Researcher: The target is a pyridoxamine 5'-phosphate oxidase family protein from an uncultured Bilophila species.

Target sequence: MGRQDRFRSDREFLEGVLNDAEDMTLAMNNNGNAPYVIPVNYVLMGDSLYIHTALTGRKLDLLRQNPRVGFTAYVDVHILREKATTTFRSVYGTGTAVIVEDLEEKRAALDAITVRYKSLCPRPAPDSMLHRVAVIRIDIDSLMGKHAPGEQEALKA

Starting minibinder sequence: MTLLEEFLAYYSDLSREEFRAAFWVEFGNMALDPIGDSPVAGLSPEEFDAFGERAYEEAQRIRRQ

Computed backbone of the complex, before any changes:
């Protein structure tokens, strides 16, 4: 029985966490075995999360078998030992993965990653390099947030 | 030509800081996945940084040719 006032479904909160987190945890189905769970860098564009990755590998193999995923991201995690509690801002959700084939969509995703991570990279990759990588689009199916405010946040009012 | 070979040639004219930023954009997420078909798969942050520095030095050699 958690506190009802800690659940957040407002878009500003959800996008705030997704934009503030440096990576998220992605959980993928593994044909009835333990899920494959890894951190990924990502960018939010509209209602989708985009991941730039190697052209081949285990995550792509698993997503081709079952594109349904779970994910979570969180920030501002602090343990308040004297109060036996932890602060955080978090989101959790589900989505459906699509391996992007369209070159223009791949380019848009890479450009958005560059902006999100404030890269000093002065020019975009050429088309030939885009053909040597994969981009995964996760269309978000459900998204919810949770907030446990910290001592410092309570004092800022 | 591999992704890495093309990357080295294409970005060989960048400053170290710009090159390392481009390197992170292109290869950083690949390092997070230990089971990937990438030269950086599964590298620790320290190993990734060292790889990126060696990549920069190799790009400088290519440029000087």

Modeller: All structures and changes in binding here are computed predictions, not measurements.

Researcher: What does G28Q do in the binder's second helix?

Modeller: It is predicted to improve binding, and this mutant becomes the baseline. Glutamine, like glycine, only grazes target Asn41, so the contacts don't explain the gain. Replacing a flexible glycine may steady the helix.

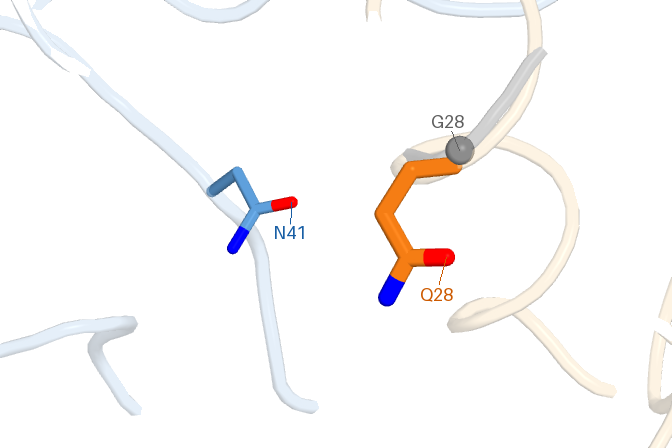
G28Q beside target Asn41, with the old residue in gray, the new one in orange and the target in blue. Dashes in these pictures mark polar contacts in a single prediction; the description keeps to bonds found in a majority of the models.

Researcher: And D33N, in the loop after that helix?

Modeller: It is computed to be strongly unfavorable, so Asp33 stays. The aspartate hydrogen-bonds to target Tyr36, rests against Ile38 and forms a salt bridge with Lys59. Asparagine keeps only the hydrogen bond. Since the side chains are similar in size, the missing negative charge is the likely cause.

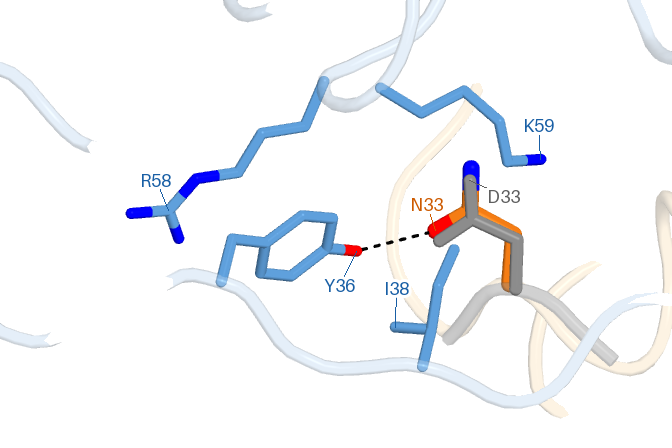
D33N with target Tyr36, Ile38, Arg58 and Lys59.

Researcher: How about L3I in the first helix?

Modeller: That is predicted to impair binding and is dropped. Both isomers touch target Met129, Arg132 and Val133, which leaves the cause unclear. Isoleucine branches next to the backbone and may suit the helix less well.

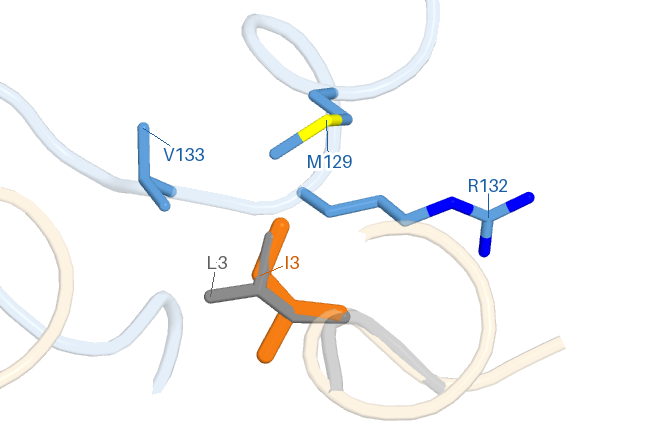
L3I with target Met129, Arg132 and Val133.

Researcher: What happens with E26M/I35L, in the second helix and the following loop?

Modeller: The pair is computed to be favorable and joins the baseline. Binder Glu26 lies against target Met129, whereas Met26 hydrogen-bonds through its backbone to target His52. Binder Leu35 keeps isoleucine's contacts with target Tyr36 and Arg58, while its backbone hydrogen bond shifts from the tyrosine to the arginine. Removing a charge near a methionine might help, but neither substitution can be credited alone.

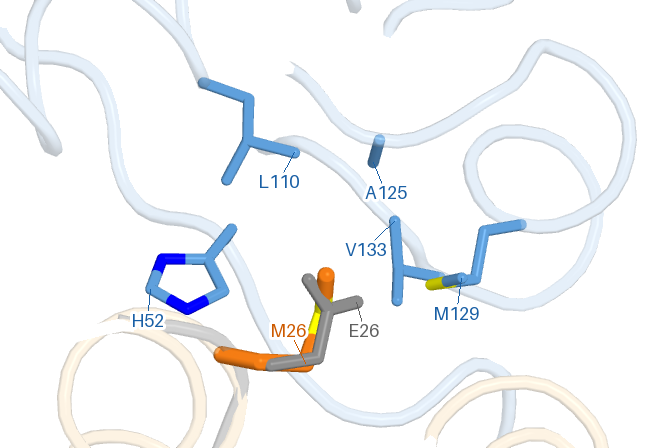
E26M with target His52, Leu110, Ala125, Met129 and Val133.

Researcher: And E18R/N29H, both in the second helix?

Modeller: Together they are predicted to impair binding severely, and neither is kept. Binder Glu18 leans on target Pro122, which arginine scarcely reaches. Binder Asn29 hydrogen-bonds to the backbones of target Asn41 and His52; histidine keeps only the latter bond and leaves target Val40. Its ring may be too bulky here, though Arg18 could also be responsible.

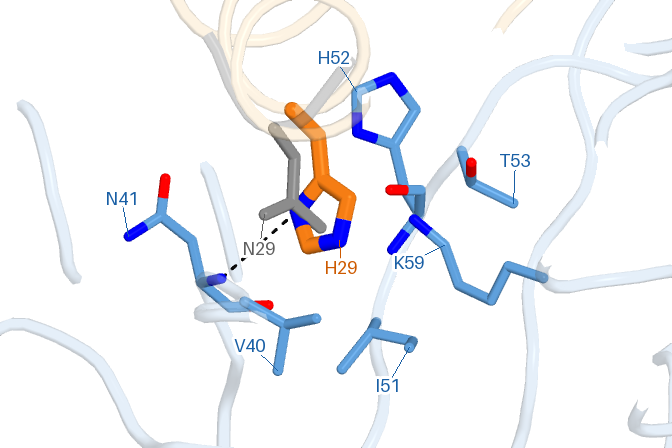
N29H with target Val40, Asn41, Ile51, His52, Thr53 and Lys59.

Researcher: Back in the first helix, what does L3N do?

Modeller: It is computed to be unfavorable, so Leu3 remains. Asparagine still meets target Arg132 but loses Met129 and Val133. A small polar side chain is probably a poor partner for that hydrophobic patch.

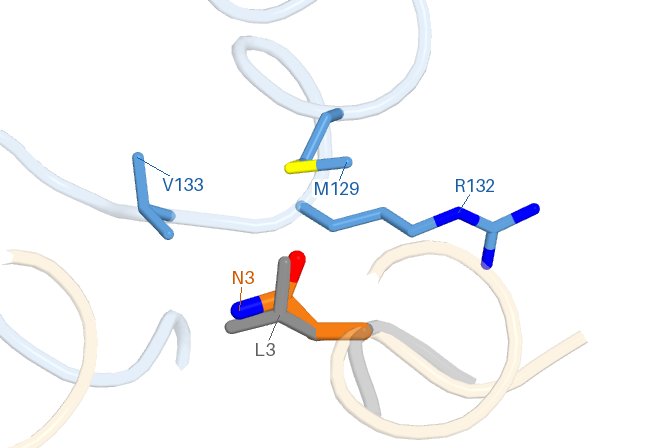
L3N with target Met129, Arg132 and Val133.

Researcher: What about a charge in the loop, with L35D?

Modeller: Predicted binding is about the same, and the baseline stands. Aspartate gives up leucine's contact with target Tyr36 and gains a salt bridge to Arg58, keeping the backbone hydrogen bond to that arginine. The gain and loss may cancel.

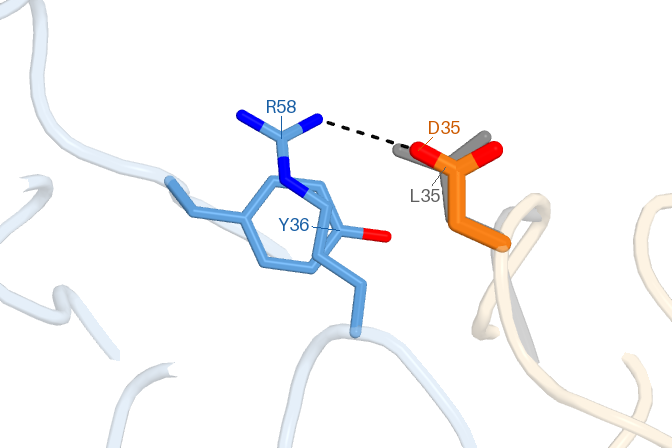
L35D with target Tyr36 and Arg58.

Researcher: And T2W/L35N, which also changes the binder's amino-terminal end?

Modeller: This mutant is computed to be neutral and isn't adopted. Binder Trp2 settles against target Arg132, which threonine only brushes. Binder Asn35 replaces leucine's packing against target Tyr36 with a hydrogen bond and stays beside Arg58. The separate effects could be small or could offset each other.

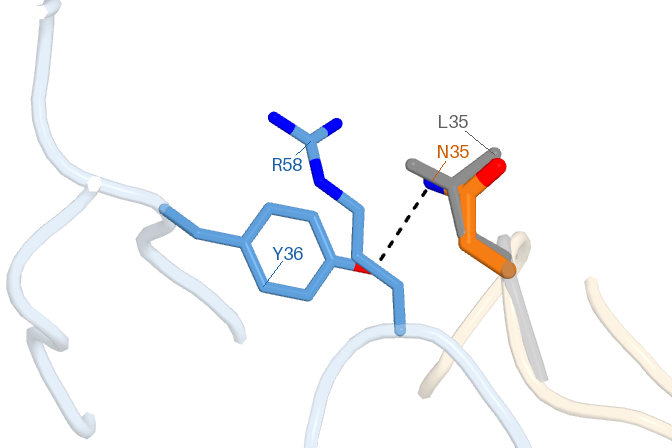
L35N with target Tyr36 and Arg58.

Researcher: How does L35S fare?

Modeller: It leaves predicted binding essentially unchanged, so Leu35 stays. Serine hydrogen-bonds to target Tyr36 and still touches Arg58, although without the backbone hydrogen bond. This binder position apparently doesn't need a large hydrophobic side chain.

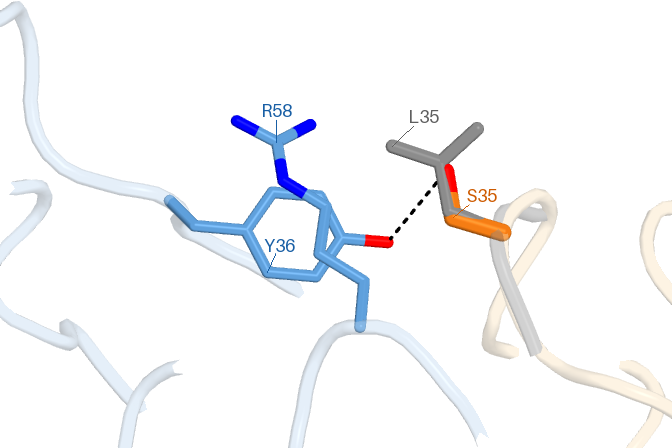
L35S with target Tyr36 and Arg58.

Researcher: What about W24F/L32R in the second helix?

Modeller: The computed effect is neutral, and neither is carried forward. Binder Phe24 loses tryptophan's contact with target Tyr117. Binder Leu32 sits against target Pro39 and Val40; arginine keeps the proline contact, forms a salt bridge with target Asp23 and hydrogen-bonds to Asn41. Those polar interactions may merely compensate for the lost packing.

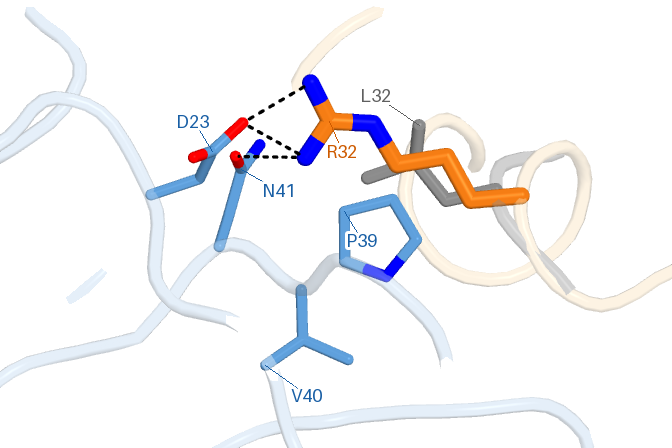
L32R with target Asp23, Pro39, Val40 and Asn41.

Researcher: And E17D, early in that helix?

Modeller: No appreciable change in binding is predicted, so Glu17 remains. Either acid only skims target Leu120, and shortening the side chain presumably has little to disturb.

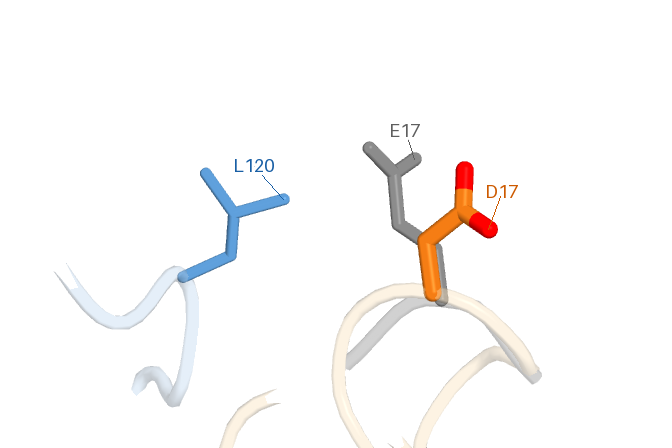
E17D beside target Leu120.

Researcher: What does A22H do, further along?

Modeller: It is computed to be neutral and is set aside. Alanine touches target Cys121, while histidine reaches Leu120 and Pro122 and hydrogen-bonds to the Arg123 backbone. Meanwhile, binder Tyr11 loses its contact with target Cys121 and its hydrogen bond to Ala125, so the ring may gain at a neighbor's expense.

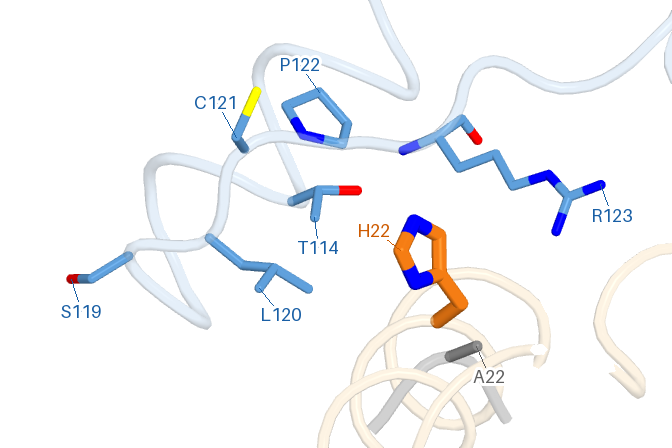
A22H with target Thr114 and the stretch from Ser119 to Arg123.

Researcher: And next door, A21R?

Modeller: This substitution is predicted to improve binding and enters the baseline. Arginine preserves alanine's contacts with target Ser119 and Leu120 and adds hydrogen bonds to the backbones of Tyr117 and Lys118. Its long side chain ends in donors well suited to carbonyl oxygens exposed at the end of a target helix, which plausibly explains the gain.

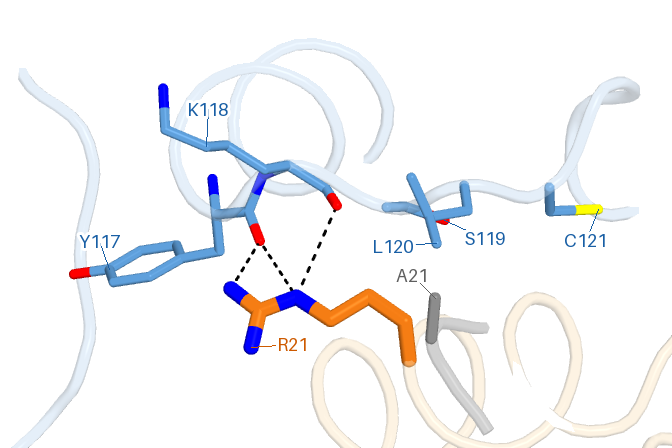
A21R with target Tyr117, Lys118, Ser119, Leu120 and Cys121.

Researcher: How does N29V compare with that baseline?

Modeller: Binding is predicted to be much the same, and Asn29 is retained. Valine cannot make asparagine's hydrogen bonds to the target backbone, but it nestles against target Val40, Asn41 and His52. Compact packing seems an adequate replacement, so a lost hydrogen bond alone is unlikely to explain E18R/N29H.

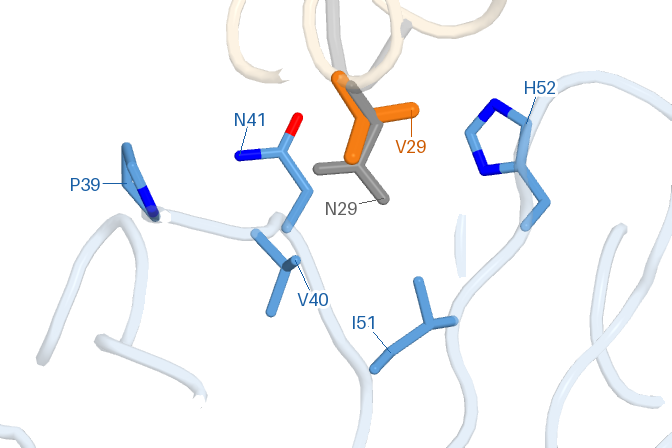
N29V with target Pro39, Val40, Asn41, Ile51 and His52.

Researcher: What about W24F by itself?

Modeller: It is computed to be neutral, leaving Trp24 in place. Tryptophan lies against target Tyr117, whereas phenylalanine has no persistent partner on the target. That aromatic contact therefore appears dispensable.

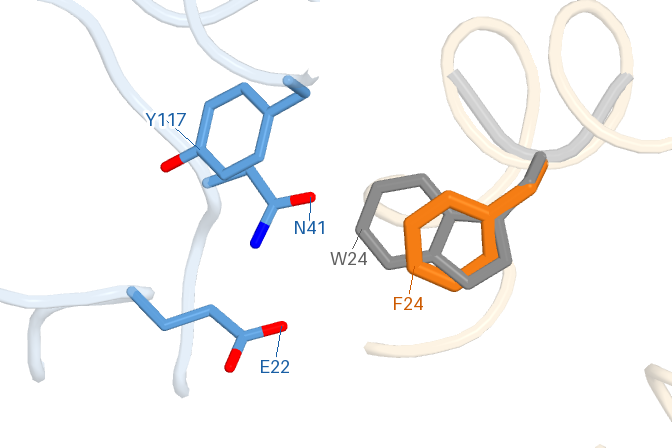
W24F with target Glu22, Asn41 and Tyr117.

Researcher: And D33P in the loop?

Modeller: Proline is predicted to impair binding greatly and is rejected. It loses aspartate's salt bridge to target Lys59, contact with Ile38 and hydrogen bond to Tyr36, and binder Leu35 loses contacts too. Proline may distort the loop, but the feature it shares with D33N is the missing carboxylate.

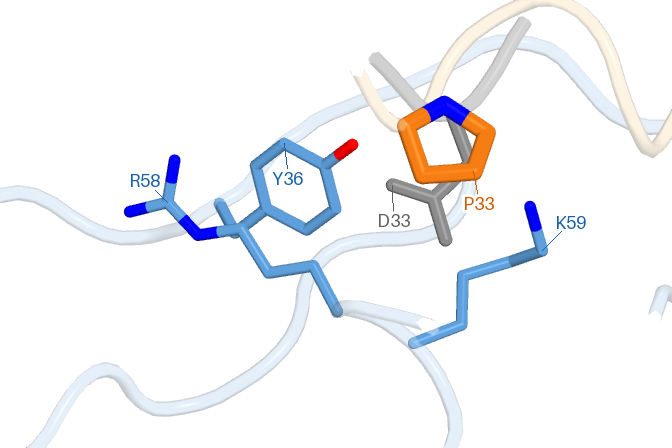
D33P with target Tyr36, Arg58 and Lys59, the old binder superimposed on the new pose.

Researcher: What does Q28M do in the second helix?

Modeller: Computed binding hardly moves, so Gln28 stays. Both side chains only brush target Asn41. Both also favor helices, which fits the idea that the earlier gain comes from replacing glycine.

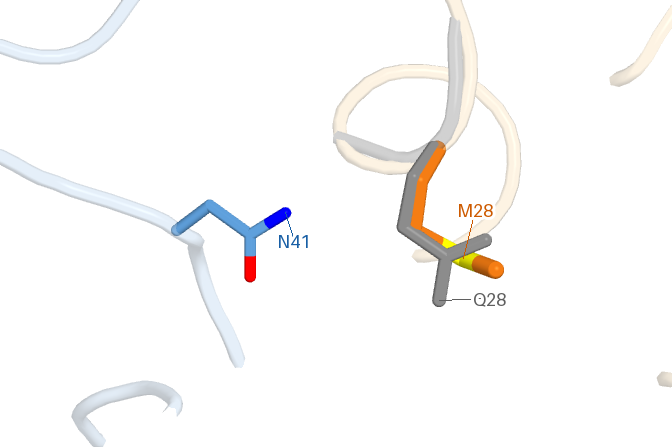
Q28M beside target Asn41.

Researcher: How about Y10R/M30I, one in each helix?

Modeller: The combination is computed to be unfavorable and is discarded. Binder Tyr10 spreads across target Arg123, Pro126 and Met129 and hydrogen-bonds to the Pro124 backbone. Arginine keeps only the Pro126 part of that packing and exchanges the Pro124 bond for one to target Ser128. Binder Ile30 touches target Thr53 and Ala54, as methionine does. Losing the aromatic ring is a plausible cause, but the substitutions aren't separated.

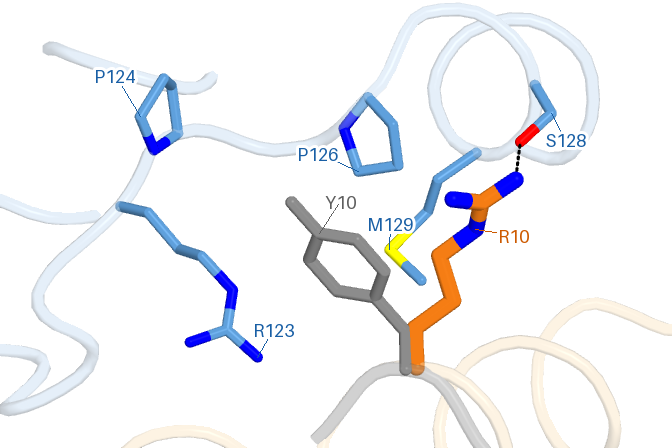
Y10R with target Arg123, Pro124, Pro126, Ser128 and Met129.

Researcher: And P34G in the loop?

Modeller: It is predicted to make little difference to binding, so Pro34 remains. Proline lightly touches target Tyr36 and Ile38, and glycine only the tyrosine. This side chain seems peripheral to the interface.

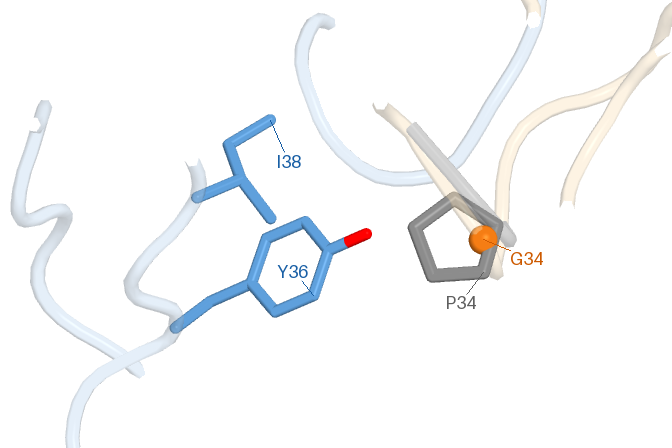
P34G with target Tyr36 and Ile38.

Researcher: Which design comes out best overall?

Modeller: The one carrying A21R/E26M/G28Q/I35L, which together are predicted to improve binding greatly over the start.

Final sequence: MTLLEEFLAYYSDLSREEFRRAFWVMFQNMALDPLGDSPVAGLSPEEFDAFGERAYEEAQRIRRQ

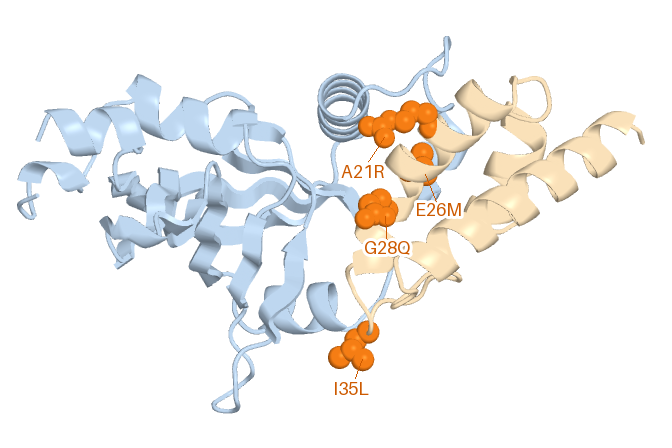
The final complex, with the target in pale blue, the binder in pale orange and the A21R/E26M/G28Q/I35L side chains as orange spheres.

Researcher: So what does this target want from a binder?

Modeller: Most clearly, the predictions favor aspartate at binder position 33, facing target Lys59 and Tyr36. They also favor leucine at 3 against the hydrophobic patch of target Met129 and Val133, arginine at 21 reaching the backbone of target Tyr117 and Lys118, and a helix former such as glutamine or methionine at 28. Binder Met26 and Leu35 are supported only as a pair, and the case for keeping binder Tyr10 and a compact residue at 29 rests on double mutants.

Binder positions 17, 22, 24, 34 and 35 tolerate the single substitutions tried, and a new salt bridge or hydrogen bond brings no assured gain when it displaces packing. The predictions argue against removing the carboxylate at 33, putting isoleucine or asparagine at 3, leaving glycine at 28, or introducing E18R/N29H or Y10R/M30I.